# A nanobody on the helices of a Pichia dehydratase

A negatively charged glutamate stands out among the leucines, alanines and lysines of a mostly helical site on 4a-hydroxytetrahydrobiopterin dehydratase from Pichia. The binder facing it is a nanobody of 118 residues. All structures here, and the effects of every sequence change, are inferred by computation rather than measured.

Target: MKLNALQIKTLAAAVPKWQFVPAITDNACDKLTRKYQFRSFEESWCFLTRVAMKSHKLGHHPLIKNLYNVVELELTTHNVQGLSELDFKMAKSIEKAANQLGVKD

Starting nanobody: QVQLVESGGGLVQPGGSLRLSCVDSRSILSKSFNNWYRQAPGKERELVAALLRSGDTFYADSVKGRFTISRDNAKNTVYLQMRDLKPEDTAVYYCNLVPDNPGEPSPWGQGTQVTVSS

Predicted structure:
């Protein structure tokens, strides 16, 4: 179920380091984005492995972009053309995994 | 007109417990996000807990493991069970419903004061 603007505002407070990026064209969807920097390539892939397992369990997959120790993630729910509760649930789970690995901001 | 009534606040010693209640006459808990916020003196209002339609919950890191949000649809009541209270939990606590229907209002109530001191 697609979230309305006030619901997005509410849940954004629960994941304050994630950025809300509104759709800029009719073909685009609203999305949540987050950039992480780790101490090493190995640490970033420890993190990405946890993200992959969470994504599989939840059935909800971020767009992943990785270069060396930097990971960028995007979350959206295409079948509602916007953001859903799953995007925020996934964002919170990802943030927990990052904090457990001692991510740099 | 205020449609939300918070209650259950008070003065408590560190380590103590309180249970806050929030009643909304519209009978829309199951069609809304059910949230608790707090505002300490000189600070901005912050989300403490959210209970989604799915039953999933979100908690601020500062209260995780100590606070539990729940609801009773039959009583139109949202609860915040607070345990192991600390002086930094001192604030006015507000409940707020964010309905699925954007035409439904999402007003703020008067809040209930929680004070944690020895």
């Amino acid at each position: 179920m697609k979230l309305n603007a006030l619901q997005i505002k509410t849940l954004a407070a629960a994941v304050p380091k994630w950025q809300f990026v509104p759709a800029i064209t009719d073909n685009a969807c609203d999305k949540l984005t987050r950039k992480y920097q780790f101490r090493s390539f190995e640490e970033s892939w420890c993190f990405l492995t946890r993200v992959a397992m969470k994504s599989h369990k939840l059935g909800h997959h971020p767009l992943i972009k990785n270069l060396y120790n930097v990971v960028e993630l995007e979350l959206t729910t295409h079948n509602v053309q916007g953001l859903s509760e799953l995007d925020f649930k996934m964002a919170k789970s990802i943030e927990k995994a990052a904090n457990q690995l001692g991510v740099k901001d | 007109q205020v449609q939300l009534v918070e209650s259950g606040g008070g003065l408590v010693q560190p380590g103590g417990s309180l249970r806050l209640s929030c009643v909304d006459s519209r009978s829309i808990l199951s069609k809304s996000f059910n949230n608790w916020y707090r505002q300490a003196p000189g600070k901005e209002r912050e989300l403490v807990a959210a209970l989604l339609r799915s039953g999933d919950t979100f908690y601020a890191d500062s209260v995780k493991g100590r606070f539990t949000i729940s609801r009773d649809n039959a009583k139109n009541t949202v609860y915040l069970q607070m345990r192991d209270l600390k002086p930094e939990d001192t604030a006015v606590y507000y409940c707020n419903l964010v309905p699925d229907n954007p035409g439904e209002p999402s007003p703020w109530g008067q809040g209930t004061q929680v004070t944690v001191s020895s």

Residues are numbered sequentially along each chain, not by an antibody scheme. Each variant is made from, and compared with, the parent, meaning the best design so far. Substitutions are always in the binder.

## CDR3 and the target's N-terminus

Is Asp100Leu predicted to weaken binding? Yes, greatly. In the parent, Asp100 lies against the target's Met1 and hydrogen-bonds to its Gln7 and, through the backbone, to its Asn4. With leucine, no reliable binding arrangement emerges. A hydrocarbon side chain cannot accept a hydrogen bond, which probably makes it a poor fit for this polar spot.

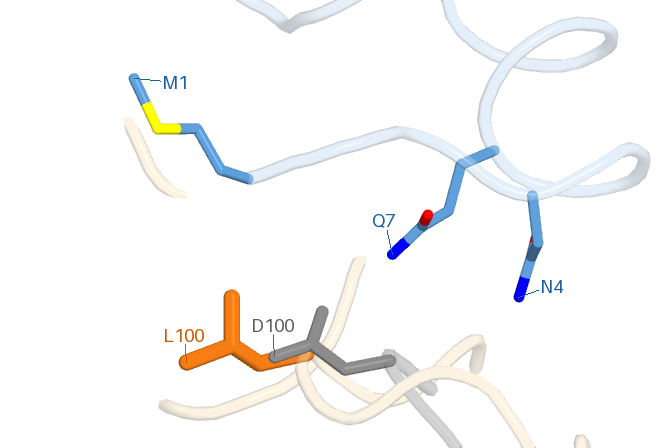
Asp100Leu beside the target's Met1, Asn4 and Gln7, with the old side chain gray, the new one orange and target residues blue. Dashes in these pictures mark polar contacts in a single prediction; some don't hold up in repeat predictions, and the text doesn't count them.

Could Pro99His be a favourable change? No, it is predicted to be unfavourable. Pro99 makes a backbone hydrogen bond to the target's Asn4, whereas the histidine variant cannot be placed with confidence. Proline restricts the backbone and may hold the loop in shape for that bond.

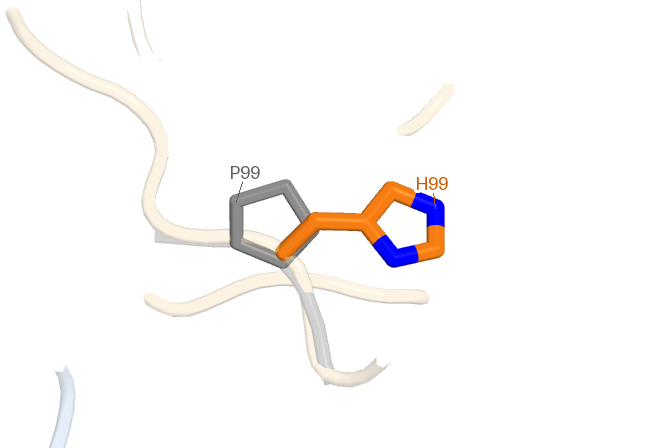
Pro99His, with no target residue near enough to draw.

## CDR1 and CDR2 on the helices

Would the nanobody bind better or worse after Thr57Asp? Better, by prediction. Thr57 in CDR2 has no lasting contact with the target, while Asp57 forms a backbone hydrogen bond to the target's Lys92. A negative charge plausibly helps draw the loop toward that lysine. This variant becomes the parent.

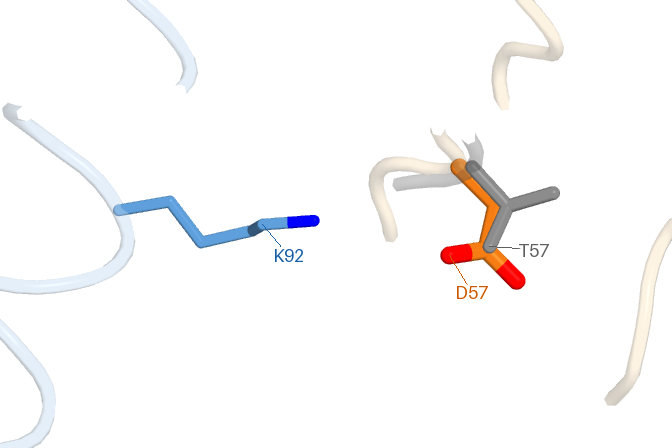
Thr57Asp beside the target's Lys92.

Does Phe33Arg make a weaker binder? Yes, the predicted loss is large. Phe33 in CDR1 rests on the target's Gln7, Leu11 and Glu85, and with arginine the complex has no dependable arrangement. Pairing with Glu85 might look attractive, but a flexible, charged side chain probably covers Leu11 poorly compared with a flat ring.

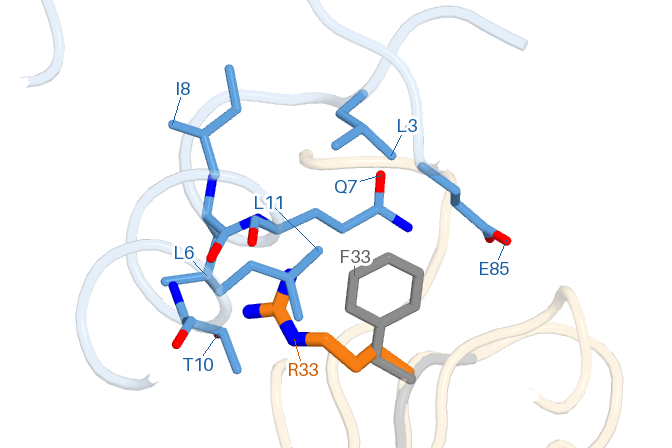
Phe33Arg laid onto the parent's pose, among the target's Leu3, Gln7, Leu11, Glu85 and their neighbours.

Is Phe33Trp/Val98Ile favourable for binding? Yes, it is predicted to be. Trp33 keeps the phenylalanine's contacts and also reaches the target's Leu3. In CDR3, Val98 touches the target's Leu6 and Gln7, whereas Ile98 touches Leu6 and Thr10. The binder's Asp61 now meets the target's Pro16, while the hydrogen bonds from binder Ser54, Pro99 and Asp100 disappear.

Larger nonpolar side chains may more than repay those lost bonds, though this variant cannot divide the credit between its substitutions. Both are carried forward.

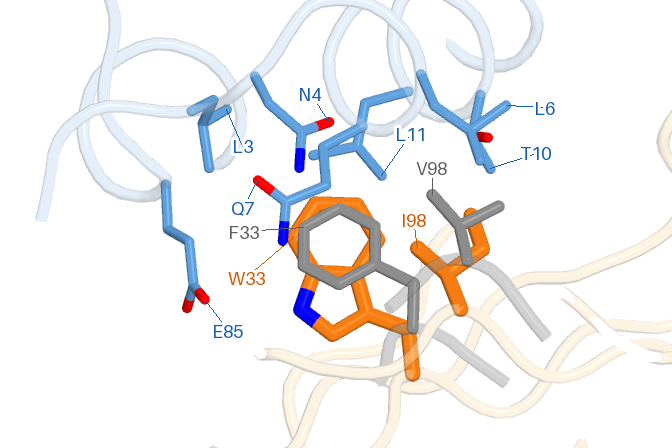
Phe33Trp/Val98Ile against the target's Leu3, Leu6, Gln7, Thr10, Leu11 and Glu85.

Should binding be better or worse with Leu52Trp? Far worse, the prediction says. Leu52 in CDR2 sits on the target's Leu11 and Glu85, and the tryptophan variant finds no convincing placement. Trp33 already covers those same residues, so there may be no room for another bulky ring.

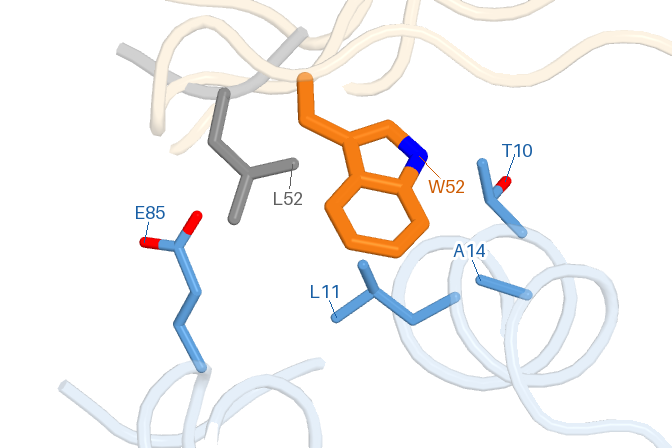
Leu52Trp near the target's Thr10, Leu11, Ala14 and Glu85.

Does Arg53Thr weaken the interaction? No, it is predicted to strengthen it. Arg53 forms a salt bridge with the target's Glu85 in the starting design, but in the current parent it has no persistent contact, and neither does threonine. The neighbouring Ser54, however, regains its hydrogen bond to Glu85. The benefit may be indirect, with a shorter side chain letting CDR2 settle. Thr53 joins the parent.

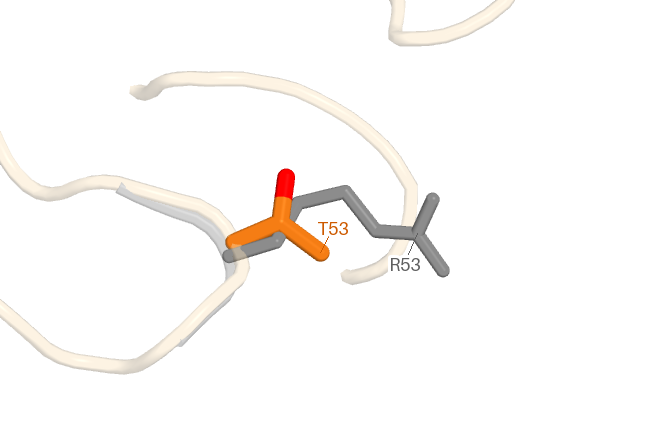
Arg53Thr, with no target residue within drawing distance.

## Around the loops and the Lys89 face

Is Pro105Glu a favourable change? It is predicted to be neutral. Neither proline nor glutamate at this CDR3 position holds a contact with the target, so the new charge has no evident partner. The parent keeps Pro105.

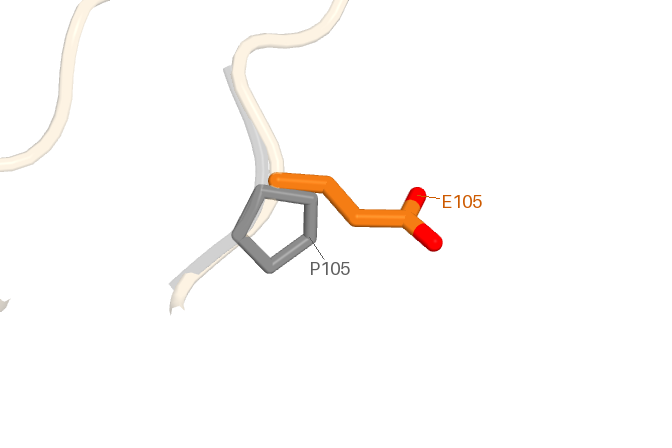
Pro105Glu, with no target residue close enough to show.

Would Asn34Ser bind better or worse? Neither, as the modelled binding is similar. Although it adjoins Trp33, the binder's position 34 has no regular contact with the target as either small polar residue. Asn34 stays.

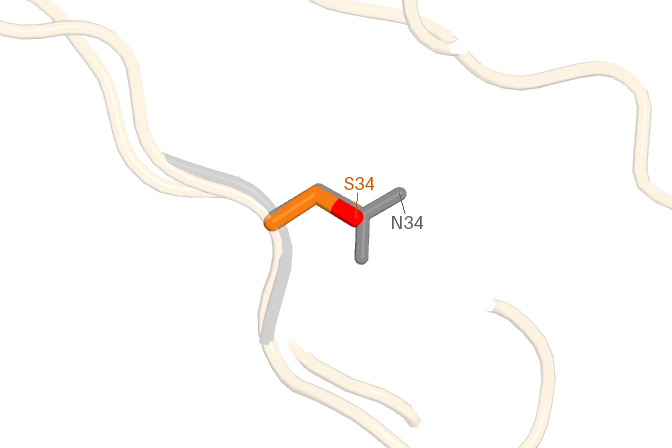
Asn34Ser, with no target residue in range.

Does Asp56Phe/Phe58Leu make the nanobody a weaker binder? Yes, a much weaker one in the prediction. Asp56 forms a salt bridge with the target's Lys89, despite lying near the like-charged Glu85. Phe58 spreads over the target's Leu11, Ala14, Phe88, Lys89 and Lys92. The variant yields no trustworthy complex. Losing the charge pair, shrinking the ring to a leucine, or both could be responsible.

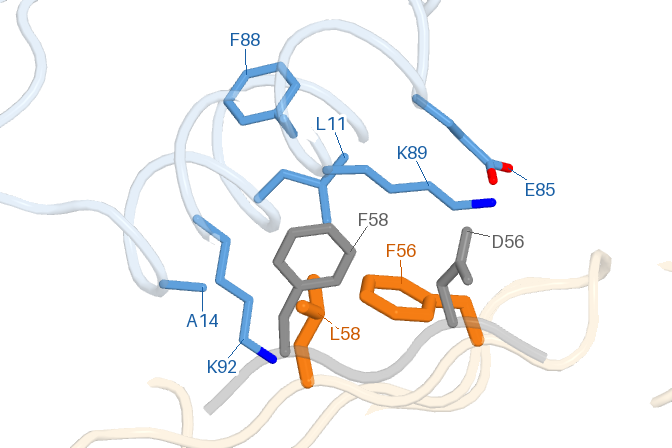
Asp56Phe/Phe58Leu facing the target's Leu11, Ala14, Glu85, Phe88, Lys89 and Lys92.

Could Trp33Phe/Asp57Thr favour binding? No, it is predicted to be strongly unfavourable. In this parent, Asp57 has both a backbone hydrogen bond and a salt bridge to the target's Lys92, and threonine keeps neither. Phe33 touches everything Trp33 does, plus the target's Thr10.

Elsewhere, the binder's Ile98 moves from Thr10 to Gln7, Phe58 leaves Lys89 and Asp61 leaves Pro16. New hydrogen bonds, from binder Asn35 to Thr10 and Pro99 to Asn4, evidently do not compensate. This pair alone cannot show which reversal costs more.

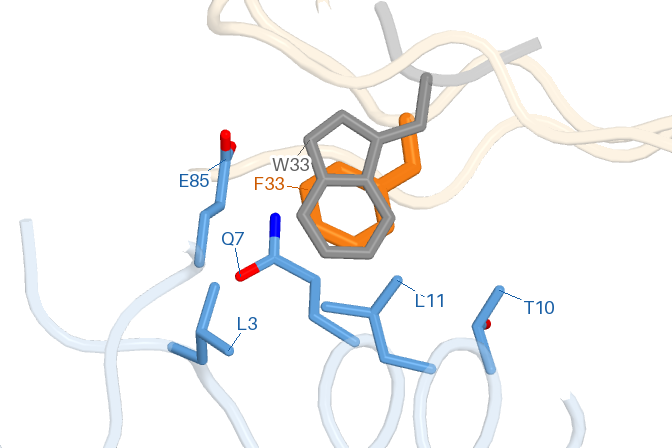
The Trp33Phe substitution beside the target's Leu3, Gln7, Thr10, Leu11 and Glu85.

Is binding better or worse after Leu52Tyr/Phe58Asp? Much worse, as computed, and the nanobody docks differently. Tyr52 leaves the target's Leu11 and Glu85 for its Leu58, Leu86 and Lys89. The binder's Asp58 keeps none of the phenylalanine's contacts. A carboxylate should suit that largely nonpolar patch poorly, and tyrosine may crowd position 52 as tryptophan seems to, but the effects cannot be separated.

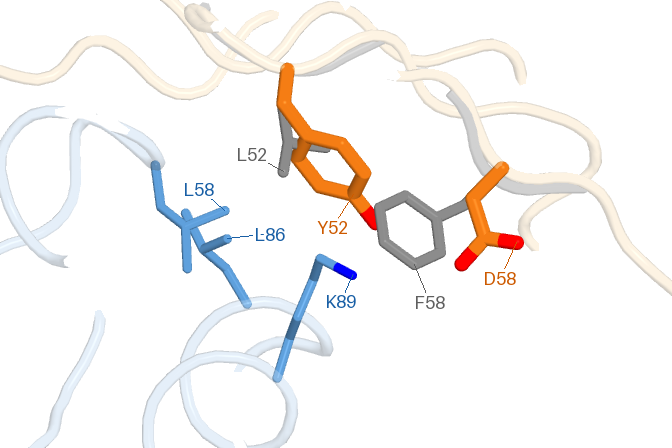
Leu52Tyr/Phe58Asp with the old binder laid onto the new pose, near the target's Leu58, Leu86 and Lys89.

## CDR3 and the surroundings of Leu11

Does Asp100Asn weaken binding? No, predicted binding is essentially unchanged. By now Asp100 has no steady hold on the target, and asparagine gains none, so the charge appears dispensable here. This differs from Asp100Leu in two ways: asparagine stays polar, and the parent no longer has the hydrogen bond to the target's Gln7. Asp100 is retained.

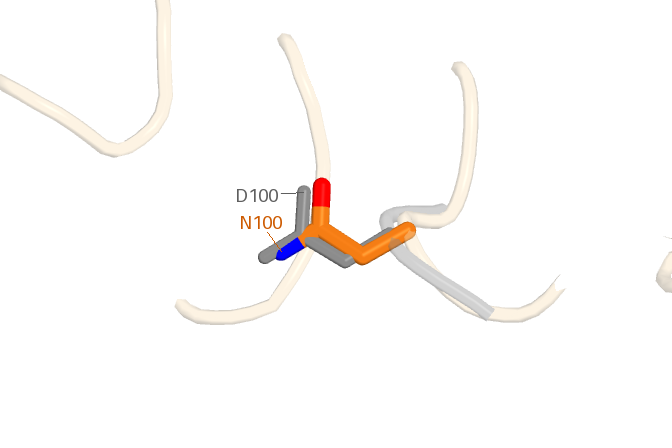
Asp100Asn, with no target residue near enough to draw.

Is Gly103Asn favourable? In the prediction it is neither helpful nor harmful. This CDR3 position has no sustained target contact before or after, and the loop seems to tolerate a side chain. The parent keeps glycine.

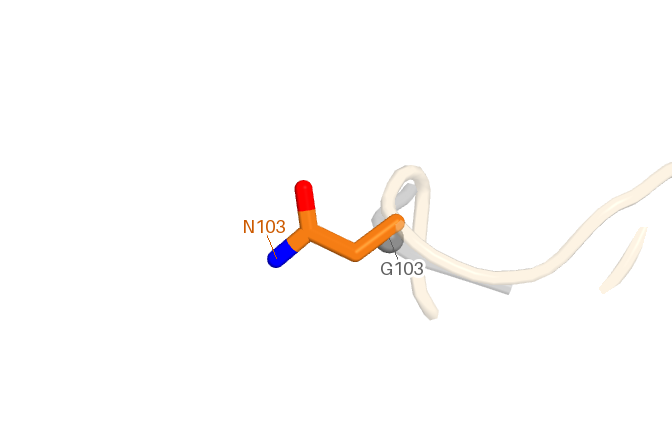
Gly103Asn, with no target residue close enough to show.

Would Tyr59Trp leave binding better or worse? Neither, it should be similar. Both rings at this CDR2 position only graze the target's Ala14, and the contact between binder Asp61 and target Pro16 is lost at no clear cost. Extra aromatic surface presumably adds little where it hardly meets the target. Tyr59 stays.

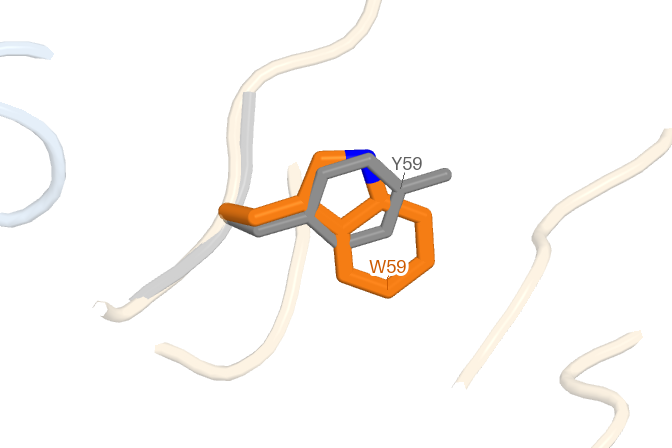
Tyr59Trp, with no target residue within drawing distance.

Does Trp33Phe by itself make a weaker binder? Yes, the predicted drop is large. Both rings touch the target's Leu3, Gln7, Leu11 and Glu85, so their immediate partners do not explain it. As in the double reversal, however, Ile98 shifts from Thr10 to Gln7, Phe58 loses Lys89 and Asp61 loses Pro16. Hydrogen bonds appear from binder Tyr37 to Thr10 and Pro99 to Asn4.

The larger ring may therefore set how the whole nanobody sits. This variant isolates Trp33 as important in this parent, while the contribution of Ile98 remains untested on its own.

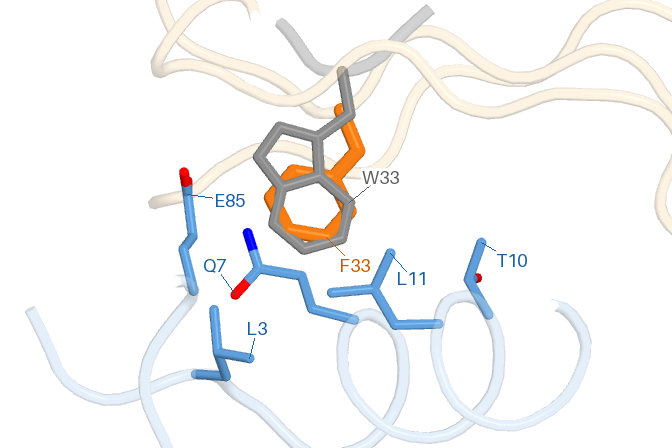
Trp33Phe among the target's Leu3, Gln7, Thr10, Leu11 and Glu85.

## The whole interface

The best design carries Phe33Trp/Arg53Thr/Thr57Asp/Val98Ile. It is predicted to bind far better than the starting nanobody, with a confidently modelled interface.

Final nanobody: QVQLVESGGGLVQPGGSLRLSCVDSRSILSKSWNNWYRQAPGKERELVAALLTSGDDFYADSVKGRFTISRDNAKNTVYLQMRDLKPEDTAVYYCNLIPDNPGEPSPWGQGTQVTVSS

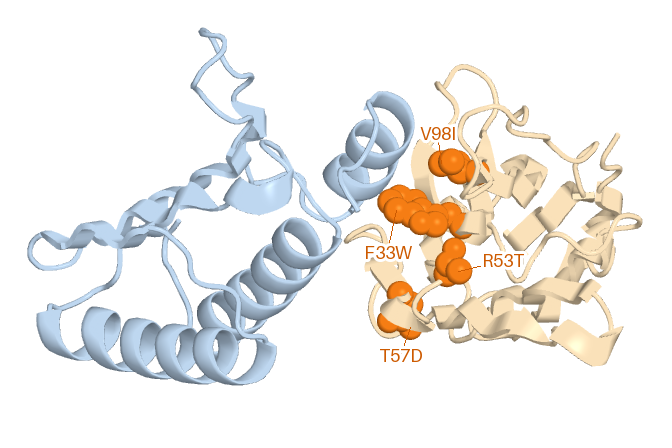
The final complex, with the target pale blue, the binder pale orange and side chains that differ from the start as orange spheres.

The predictions favour nonpolar cover over the target's Leu11 and its surroundings. In the binder, that means tryptophan at 33, a compact leucine at 52 and phenylalanine at 58, although position 58 was only changed in pairs. Ile98 and the framework's Leu47 extend the cover to the target's Leu6, Thr10 and Ala13.

Along the target's charged helix, the favoured design pairs Asp56 with Lys89, Asp57 with Lys92 and Ser54 with Glu85, and prefers threonine to arginine at 53. Binder positions 34, 59, 103 and 105 tolerate the substitutions tried but offer no predicted gain.

The predictions argue against arginine or a smaller ring at 33, bulky rings at 52, and the paired changes that remove Phe58. While CDR3 hydrogen-bonds to the target's N-terminal end, they also favour keeping Pro99 and avoiding leucine at 100.